Designing an antibody Fv against a springtail ARMC9 CTLH-like domain

How can an antibody cover a surface where oily side chains lie among charged and polar ones? Burying leucine or phenylalanine is favorable, but taking water away from a lysine or an exposed backbone group is costly unless a new partner replaces it. This is the problem posed by a largely helical site on the target, an ARMC9 CTLH-like domain-containing protein from Collembola.

The target sequence, which may be one domain of the protein: MASVLKSPLSVDRIVSDLSVFVDSSDLNSLRELWSYLEGKFFARLAPSHSNVVKKYEFGLYKFYLVDALRANRKEKISEFFEKMSSELNPYPEWKDWFLLTHLKNAEELPPFSTYTNKSYREAFFVSIRNFLNVIYHRTWAVSEVCPKNQYAVEIMDDFFSIAQPK

The starting design: VH: QVQLQESGPGLVAPSQSLSITCTVSGFSLTSYSVNWVRQPPGKGLEWLGMIKYDGDTLYNSALKSRLSISKDNSKSQVFLKMNSLHTDDTARYYCARQDDVKMDYWGQGTTLTVSS VL: DIVLTQSPASLSASVGETVTITCRASGNAYGNIAWYQQKQGKSPQLLVYSANKLADGVPSRFSGSGSGTQYSLKINSLQPEDFGSYYCQHLNYSTITFGGGTKLEIK

Backbone model:
Amino acid sequence: MASVLKSPLSVDRIVSDLSVFVDSSDLNSLRELWSYLEGKFFARLAPSHSNVVKKYEFGLYKFYLVDALRANRKEKISEFFEKMSSELNPYPEWKDWFLLTHLKNAEELPPFSTYTNKSYREAFFVSIRNFLNVIYHRTWAVSEVCPKNQYAVEIMDDFFSIAQPK
Amino acid sequence: QVQLQESGPGLVAPSQSLSITCTVSGFSLTSYSVNWVRQPPGKGLEWLGMIKYDGDTLYNSALKSRLSISKDNSKSQVFLKMNSLHTDDTARYYCARQDDVKMDYWGQGTTLTVSS
Amino acid sequence: DIVLTQSPASLSASVGETVTITCRASGNAYGNIAWYQQKQGKSPQLLVYSANKLADGVPSRFSGSGSGTQYSLKINSLQPEDFGSYYCQHLNYSTITFGGGTKLEIK
């Protein structure tokens, strides 16, 4: 039963589900789970942190698209752009992604080749797990309860600033 | 040395079906995609569809119900089939090679007249 | 789907003049615009791709520019062989669209 996640789950379960939905090209479940996290947790973050949350969301989509390409699931790529293109259009980083299926051996070319790298994938999901752990737990490193957790932003900034593969 | 050449029936009655063949040379259909484009007399270009190097197809949404594009890689041929022809389908029909994001080589085109 | 509107629809110019043809997209085309030349009775030929990249063998008097929704083809110092029709074209993940064309005639 592909039930919608309706109650808080452990961070490990959430990260596992995100990874499974990406690997299996299940866009509907991926978006449902991410929308749940937005409504329950990310909406409490300061507006200055919204671009960091968006970077995680876009990273999931880029892994999703490259996974679908490598698995020869072209209908899943078409579905993705049919549903998402209006949301992605404002963001220049998506420029090359709209041409993904027209490029021969696209998974070998930047920027797509980044998302075939096993070390980068592992680091990405470790980073999102650490981010969610900070947001989920009431106990903070500094012993203060804060609905806008700047430590979670620092964890994501470290990943996106340092862990980019070549 | 890259060449594309279209061949078709020339004249067809309304409500019948069209079959046009694009014969290519100088490149492999497993390495390049091929587009079909038509041009009614005195009018502009209209994209009909594409068959990709890996066999996947794309179609003009307005015409999709009447179109079928296929290929035979070993014979270096691409096929356009269009059903339920109207006089408005009278046009010159081109095939064109797609190299990643550009249509770099075009055939000479073949004229189809749909006349009752 | 993105609609491409070319202007002008028709243009008269003399040899040696510089002309600009425009292509307006109904939405962001991300520079995925190509330009084709079609001489009377001939097949289209690629001039420019990716908004501003000149195809092999195309004279440097041709140039493409633009971003977002506004794109242009410029022809410096027109030559007799440049007269004909010009089409812009957009490519996205599922669709190719052509503009309505611009006919360039000798004055």

All structures and outcomes here are computed rather than measured, with each effect judged by comparing how predicted interfaces score. Numbering is sequential along each chain, and the antibody's residues are marked heavy or light. Each trial alters the best design so far, called the template, and is compared with it.

Trial 1. What does light Asn32Phe, in CDR-L1, do to the interface?

Prediction: The modelled interface deteriorates, and the template keeps asparagine. Light Asn32 rests against target Leu99, while phenylalanine touches both that leucine and target Lys95. The added contact does not help, perhaps because a bulky ring with no hydrogen-bonding group suits this partly polar spot poorly.

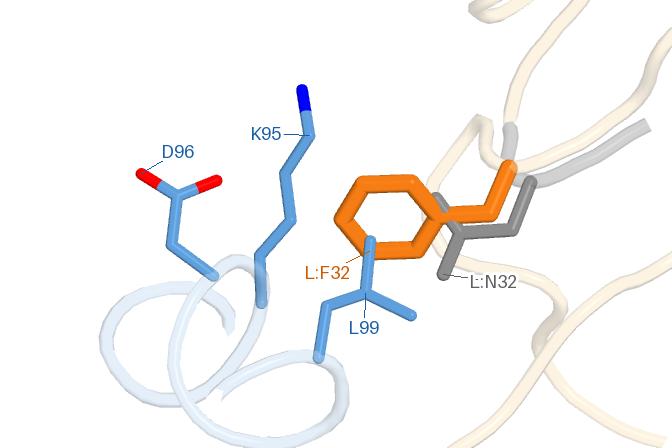
Light Asn32Phe beside target Lys95, Asp96 and Leu99, with the old side chain gray, the new one orange and target residues blue. The close-ups each come from a single predicted structure, whose polar contacts are dashed; the text follows the consensus of the predictions, so the two can differ.

Trial 2. How does heavy Tyr53Trp, in CDR-H2, fare?

Prediction: It scores above the template and is carried forward. Tyrosine lies against target Lys104 alone, whereas tryptophan spans target His102, Leu103 and Lys104. Heavy Val101 also gains contact with target Leu99. The broader indole ring probably covers more of the stretch where the target's helix turns into a loop.

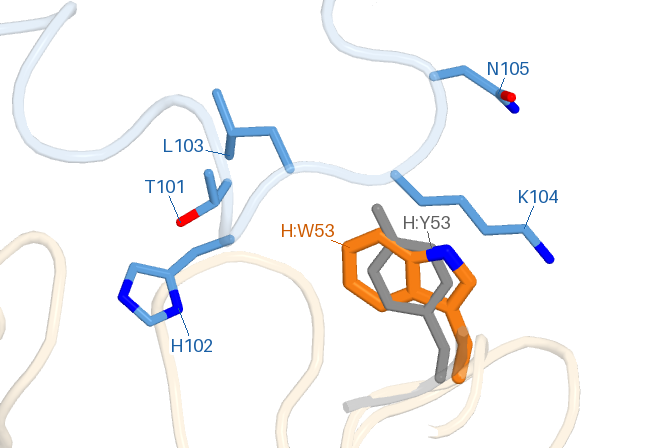
Heavy Tyr53Trp with target residues Thr101 through Asn105.

Trial 3. What follows from combining heavy Ser31Glu in CDR-H1, heavy Asp54Tyr in CDR-H2 and heavy Gln98Tyr in CDR-H3?

Prediction: The modelled interface deteriorates sharply, and all three are dropped. In the template, heavy Asp54 forms a salt bridge with target Lys74, while heavy Ser31 and Gln98 only graze target Lys104 and His102, respectively. The variant cannot be placed reliably, so its contacts are unknown. Removing the charge pair is a plausible cause, but either of the other enlarged side chains could contribute.

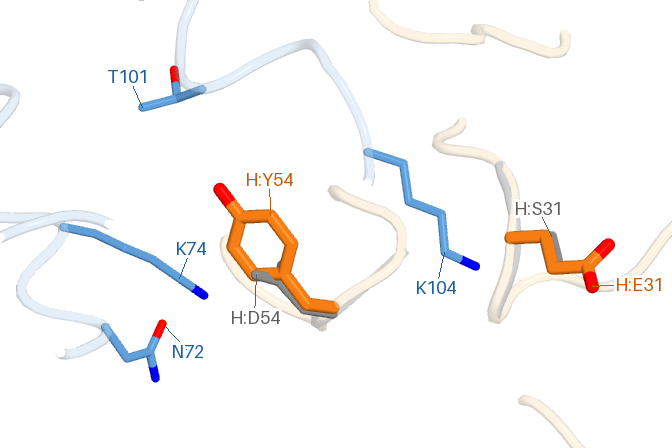
Heavy Asp54Tyr and Ser31Glu laid onto the template's pose, with target Asn72, Lys74, Thr101 and Lys104.

Trial 4. Where does heavy Met50Trp, in CDR-H2, leave the design?

Prediction: The variant scores below the template, so methionine stays. Both side chains sit against target His102, and the contacts alone do not explain the difference. A flexible methionine may fit beside the histidine more easily than a large, rigid indole.

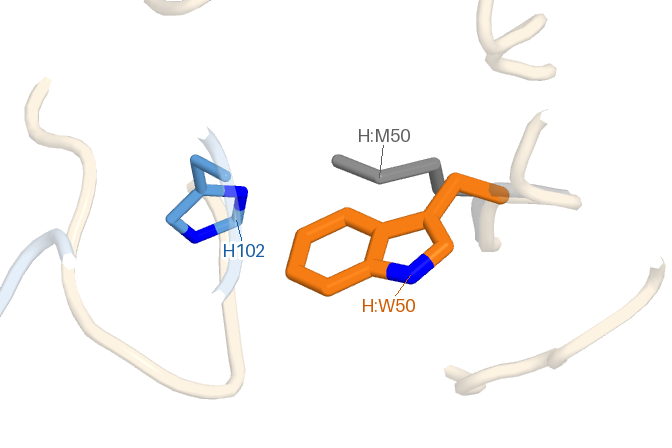
Heavy Met50Trp next to target His102.

Trial 5. What is the effect of heavy Asp100Glu, in CDR-H3?

Prediction: The modelled interface is essentially unchanged, and aspartate is retained. Either acid leans on target Leu103. Glutamate carries the same charge one methylene farther out and finds no new partner.

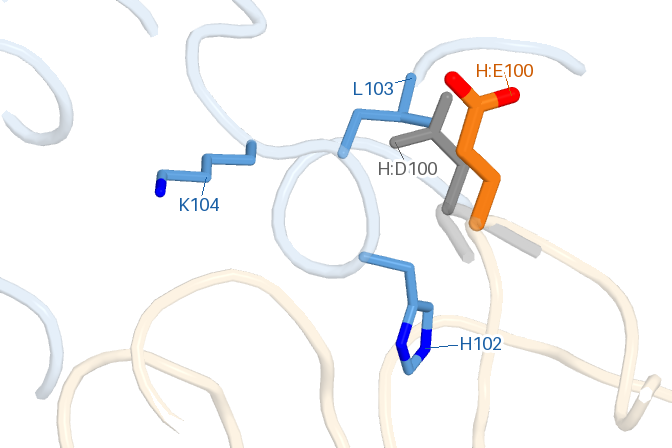
Heavy Asp100Glu with target His102, Leu103 and Lys104.

Trial 6. How do heavy Asp56Thr in CDR-H2, heavy Val101Ile in CDR-H3 and light Tyr30Asn in CDR-L1 fare together?

Prediction: The modelled interface improves, and all three enter the template. Heavy position 56 goes from simply touching target Lys74 to hydrogen bonding with it. Heavy Ile101 keeps valine's contact with target Leu99, using a larger aliphatic group. Light Tyr30 bonds to the backbone of target Asn89 and lies against Asn89, Lys95 and Phe98; the smaller asparagine bonds to Asn89 itself and still meets the other two. Heavy Asp100 also gains a hydrogen bond to the backbone of target Lys104. Better polar pairing may explain the gain, but no single substitution can be credited.

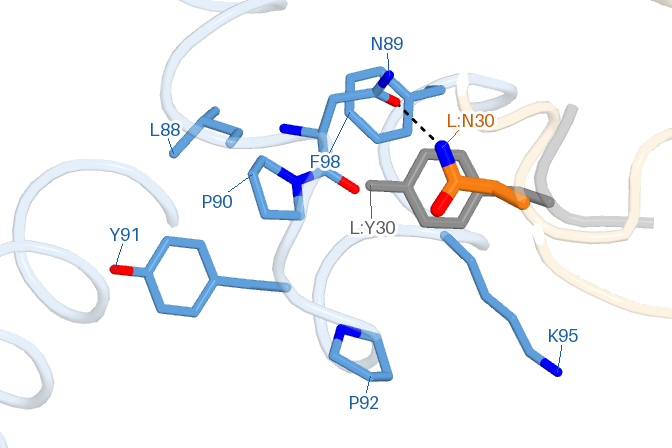
Light Tyr30Asn among target residues including Asn89, Lys95 and Phe98.

Trial 7. What happens with light Asn32His, in CDR-L1?

Prediction: This design scores above the template and replaces it. Histidine preserves asparagine's contact with target Leu99 and adds a hydrogen bond to the backbone of target Lys95. Phenylalanine reaches the same two residues in trial 1, on an earlier template, but its ring cannot form that bond. The comparison suggests that the polar nitrogens make a ring useful here.

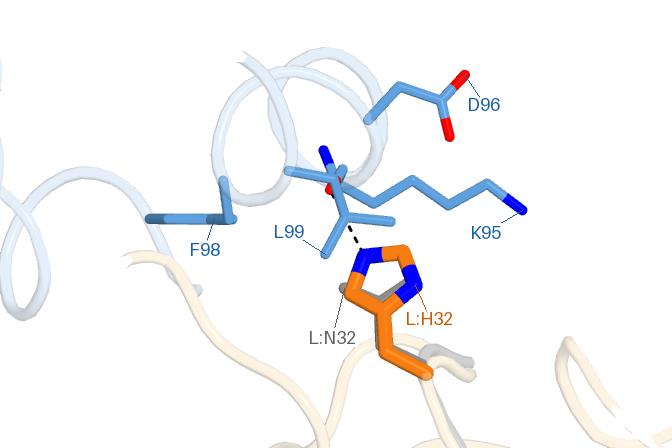
Light Asn32His with target Lys95, Asp96, Phe98 and Leu99.

Trial 8. How does the design respond to light Tyr93Phe, in CDR-L3?

Prediction: It scores about level with the template, which keeps tyrosine. Both rings lie against target Phe81 and Glu82, and both residues make a backbone-to-backbone hydrogen bond with target Phe98. The tyrosine hydroxyl therefore appears dispensable.

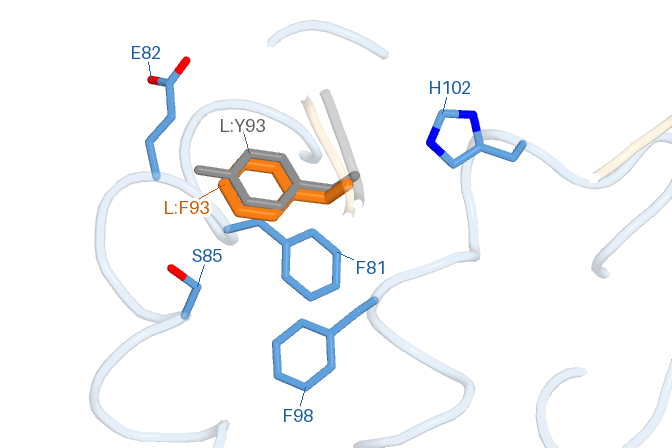
Light Tyr93Phe with target Phe81, Glu82, Ser85, Phe98 and His102.

Trial 9. What comes of heavy Leu58Gln, in CDR-H2?

Prediction: The variant scores far below the template and is set aside. Leucine only brushes target His102, and glutamine has an equally faint contact with target Ser78. However, the antibody shifts on the target, and heavy Met50 loses contact with target His102. The nonpolar leucine may support the surrounding packing in a way that an amide cannot, a role its direct contact would not reveal.

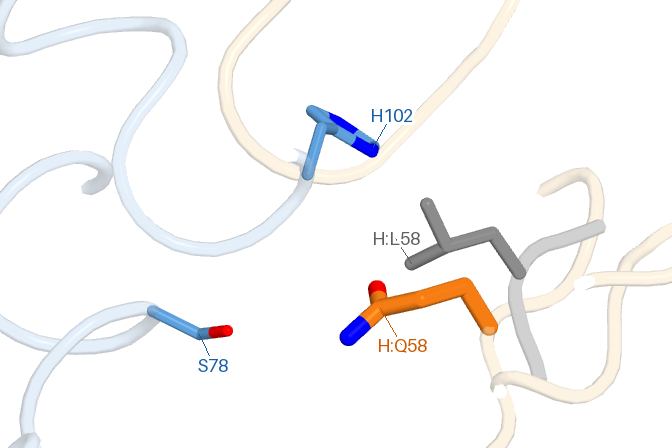
Heavy Leu58Gln with target Ser78 and His102.

Trial 10. What is the joint effect of heavy Asp100Tyr in CDR-H3, light Asn28Ser in CDR-L1 and light Tyr93Thr in CDR-L3?

Prediction: The modelled interface deteriorates, and none is kept. Heavy Tyr100 still touches target Leu103 and adds His102, but lacks aspartate's hydrogen bond to the target Lys104 backbone. Light Ser28 merely touches target Asn89, where asparagine bonds to its backbone. Light Thr93 retains contact with target Phe81 and a bond to the Phe98 backbone, and its own backbone bonds to target His102, but it no longer reaches target Glu82. Light Asn30 also loses contact with target Lys95. The losses seem to outweigh the gains, though each substitution's share is unknown.

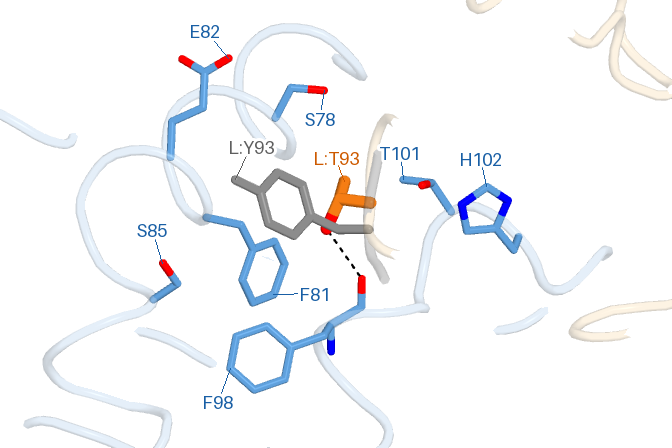
Light Tyr93Thr among target residues including Phe81, Glu82, Phe98 and His102.

Trial 11. How does light Leu91Met, in CDR-L3, compare?

Prediction: The modelled interface holds about steady, so leucine remains. Both hydrophobic side chains nestle against target Leu99 and His102, which suggests that they fill the space similarly. A hydrogen bond appears between heavy Gln98 and target His102 without any clear overall benefit.

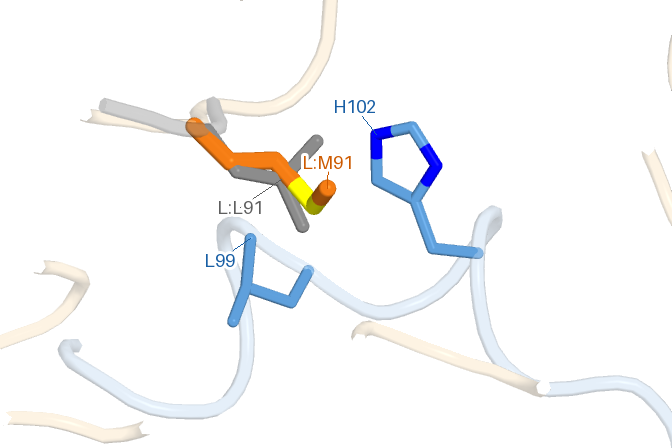
Light Leu91Met beside target Leu99 and His102.

Trial 12. What results from heavy Lys52His and Trp53Asp in CDR-H2, together with heavy Ile101Val in CDR-H3?

Prediction: The combination scores far below the template and is discarded. Heavy Lys52 hydrogen bonds to both the backbone and side chain of target Thr101, whereas histidine only rests against target Lys74 and Thr101. Heavy Asp53 gives up tryptophan's coverage of target His102 through Lys104 and forms a salt bridge with target Lys74, while heavy Asp54 loses its own bridge to that lysine. Heavy Val101 skims target Leu99 and Leu103, where isoleucine sits against Leu99. Light Asn28 also loses its bond to the target Asn89 backbone. A relocated salt bridge apparently cannot repay these losses, but the three substitutions cannot be judged separately.

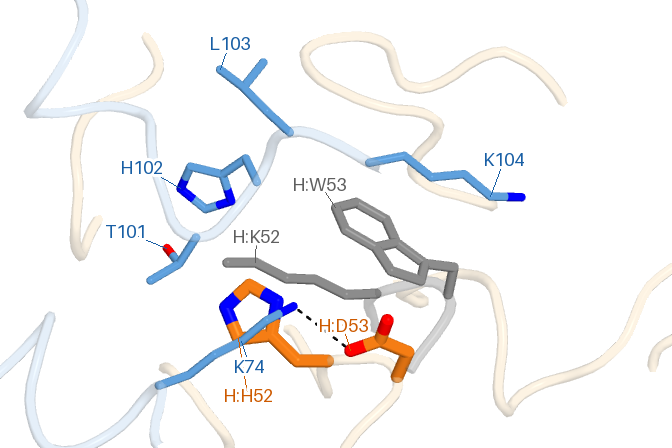
Heavy Lys52His and Trp53Asp with target Lys74 and Thr101 through Lys104.

Trial 13. What does heavy Thr30Ser, in CDR-H1, do?

Prediction: There is no appreciable change in the modelled interface, and the template stands. The backbone of heavy Thr30 hydrogen bonds to target Lys104, while serine makes no consistent contact with the target. That bond probably contributes little, perhaps because water can replace it.

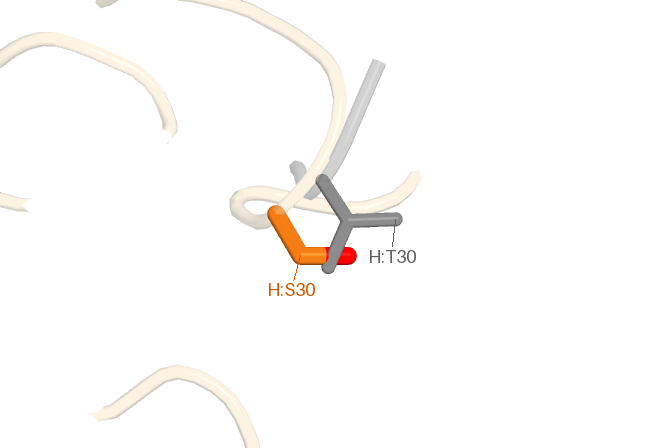
Heavy Thr30Ser, with no target residue near enough to be drawn.

Trial 14. How does light Asn92Leu, in CDR-L3, fare?

Prediction: The modelled interface deteriorates greatly, so asparagine stays. Light Asn92 bonds through its backbone to target His102, and the leucine variant yields no dependable arrangement of the complex. Leucine has the same backbone groups, so that contact does not explain the result. The asparagine side chain may help hold the loop in shape.

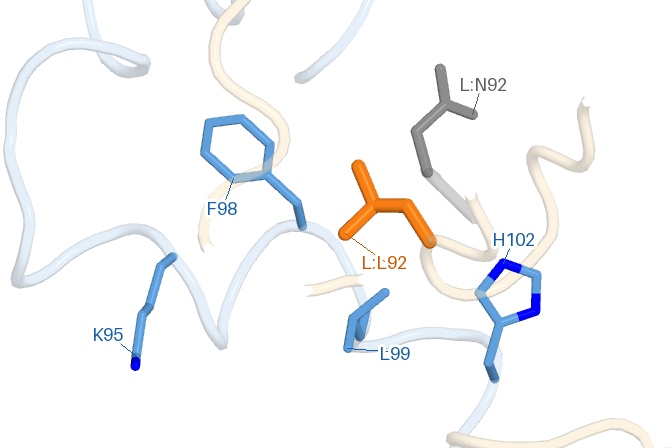
Light Asn92Leu laid onto the template's pose, with target Lys95, Phe98, Leu99 and His102.

The best design overall is the template from trial 7, carrying heavy Tyr53Trp, Asp56Thr and Val101Ile with light Tyr30Asn and Asn32His. It scores far above the starting design, and its interface is predicted with confidence.

Its sequence: VH: QVQLQESGPGLVAPSQSLSITCTVSGFSLTSYSVNWVRQPPGKGLEWLGMIKWDGTTLYNSALKSRLSISKDNSKSQVFLKMNSLHTDDTARYYCARQDDIKMDYWGQGTTLTVSS VL: DIVLTQSPASLSASVGETVTITCRASGNANGHIAWYQQKQGKSPQLLVYSANKLADGVPSRFSGSGSGTQYSLKINSLQPEDFGSYYCQHLNYSTITFGGGTKLEIK

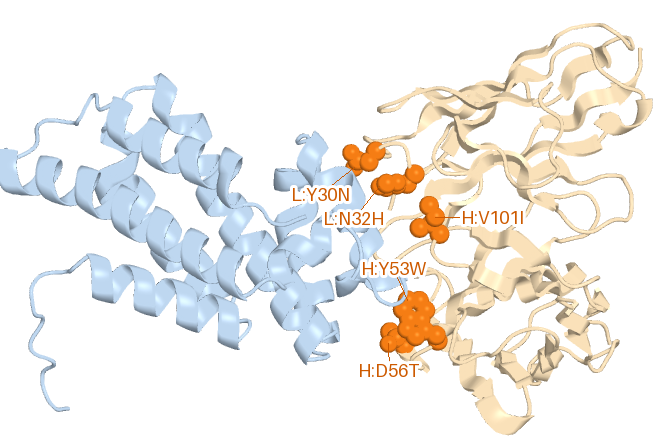
The whole final complex, with the target pale blue, the antibody pale orange and side chains that differ from the start as orange spheres.

The predictions favor a binder that covers target Leu99, His102 and Leu103 with well-fitted side chains. That means a broad aromatic ring at heavy 53, methionine over tryptophan at heavy 50, and leucine or methionine at light 91, with an aliphatic residue at heavy 101 alongside. At light 93, either tyrosine or phenylalanine serves to cover target Phe81 and Glu82.

Around this packing, they favor polar partners, most clearly histidine at light 32 for the target Lys95 backbone. The best model also pairs heavy Lys52 with target Thr101, heavy Asp54 with target Lys74, heavy Asp100 with the target Lys104 backbone, and light Asn28 and Asn30 with target Asn89, although the evidence for these pairings comes from combined substitutions.

The predictions argue against phenylalanine at light 32 and against giving up several polar pairings at once. They also favor keeping heavy Leu58 and light Asn92, whose side chains appear to matter far more than their direct contacts suggest.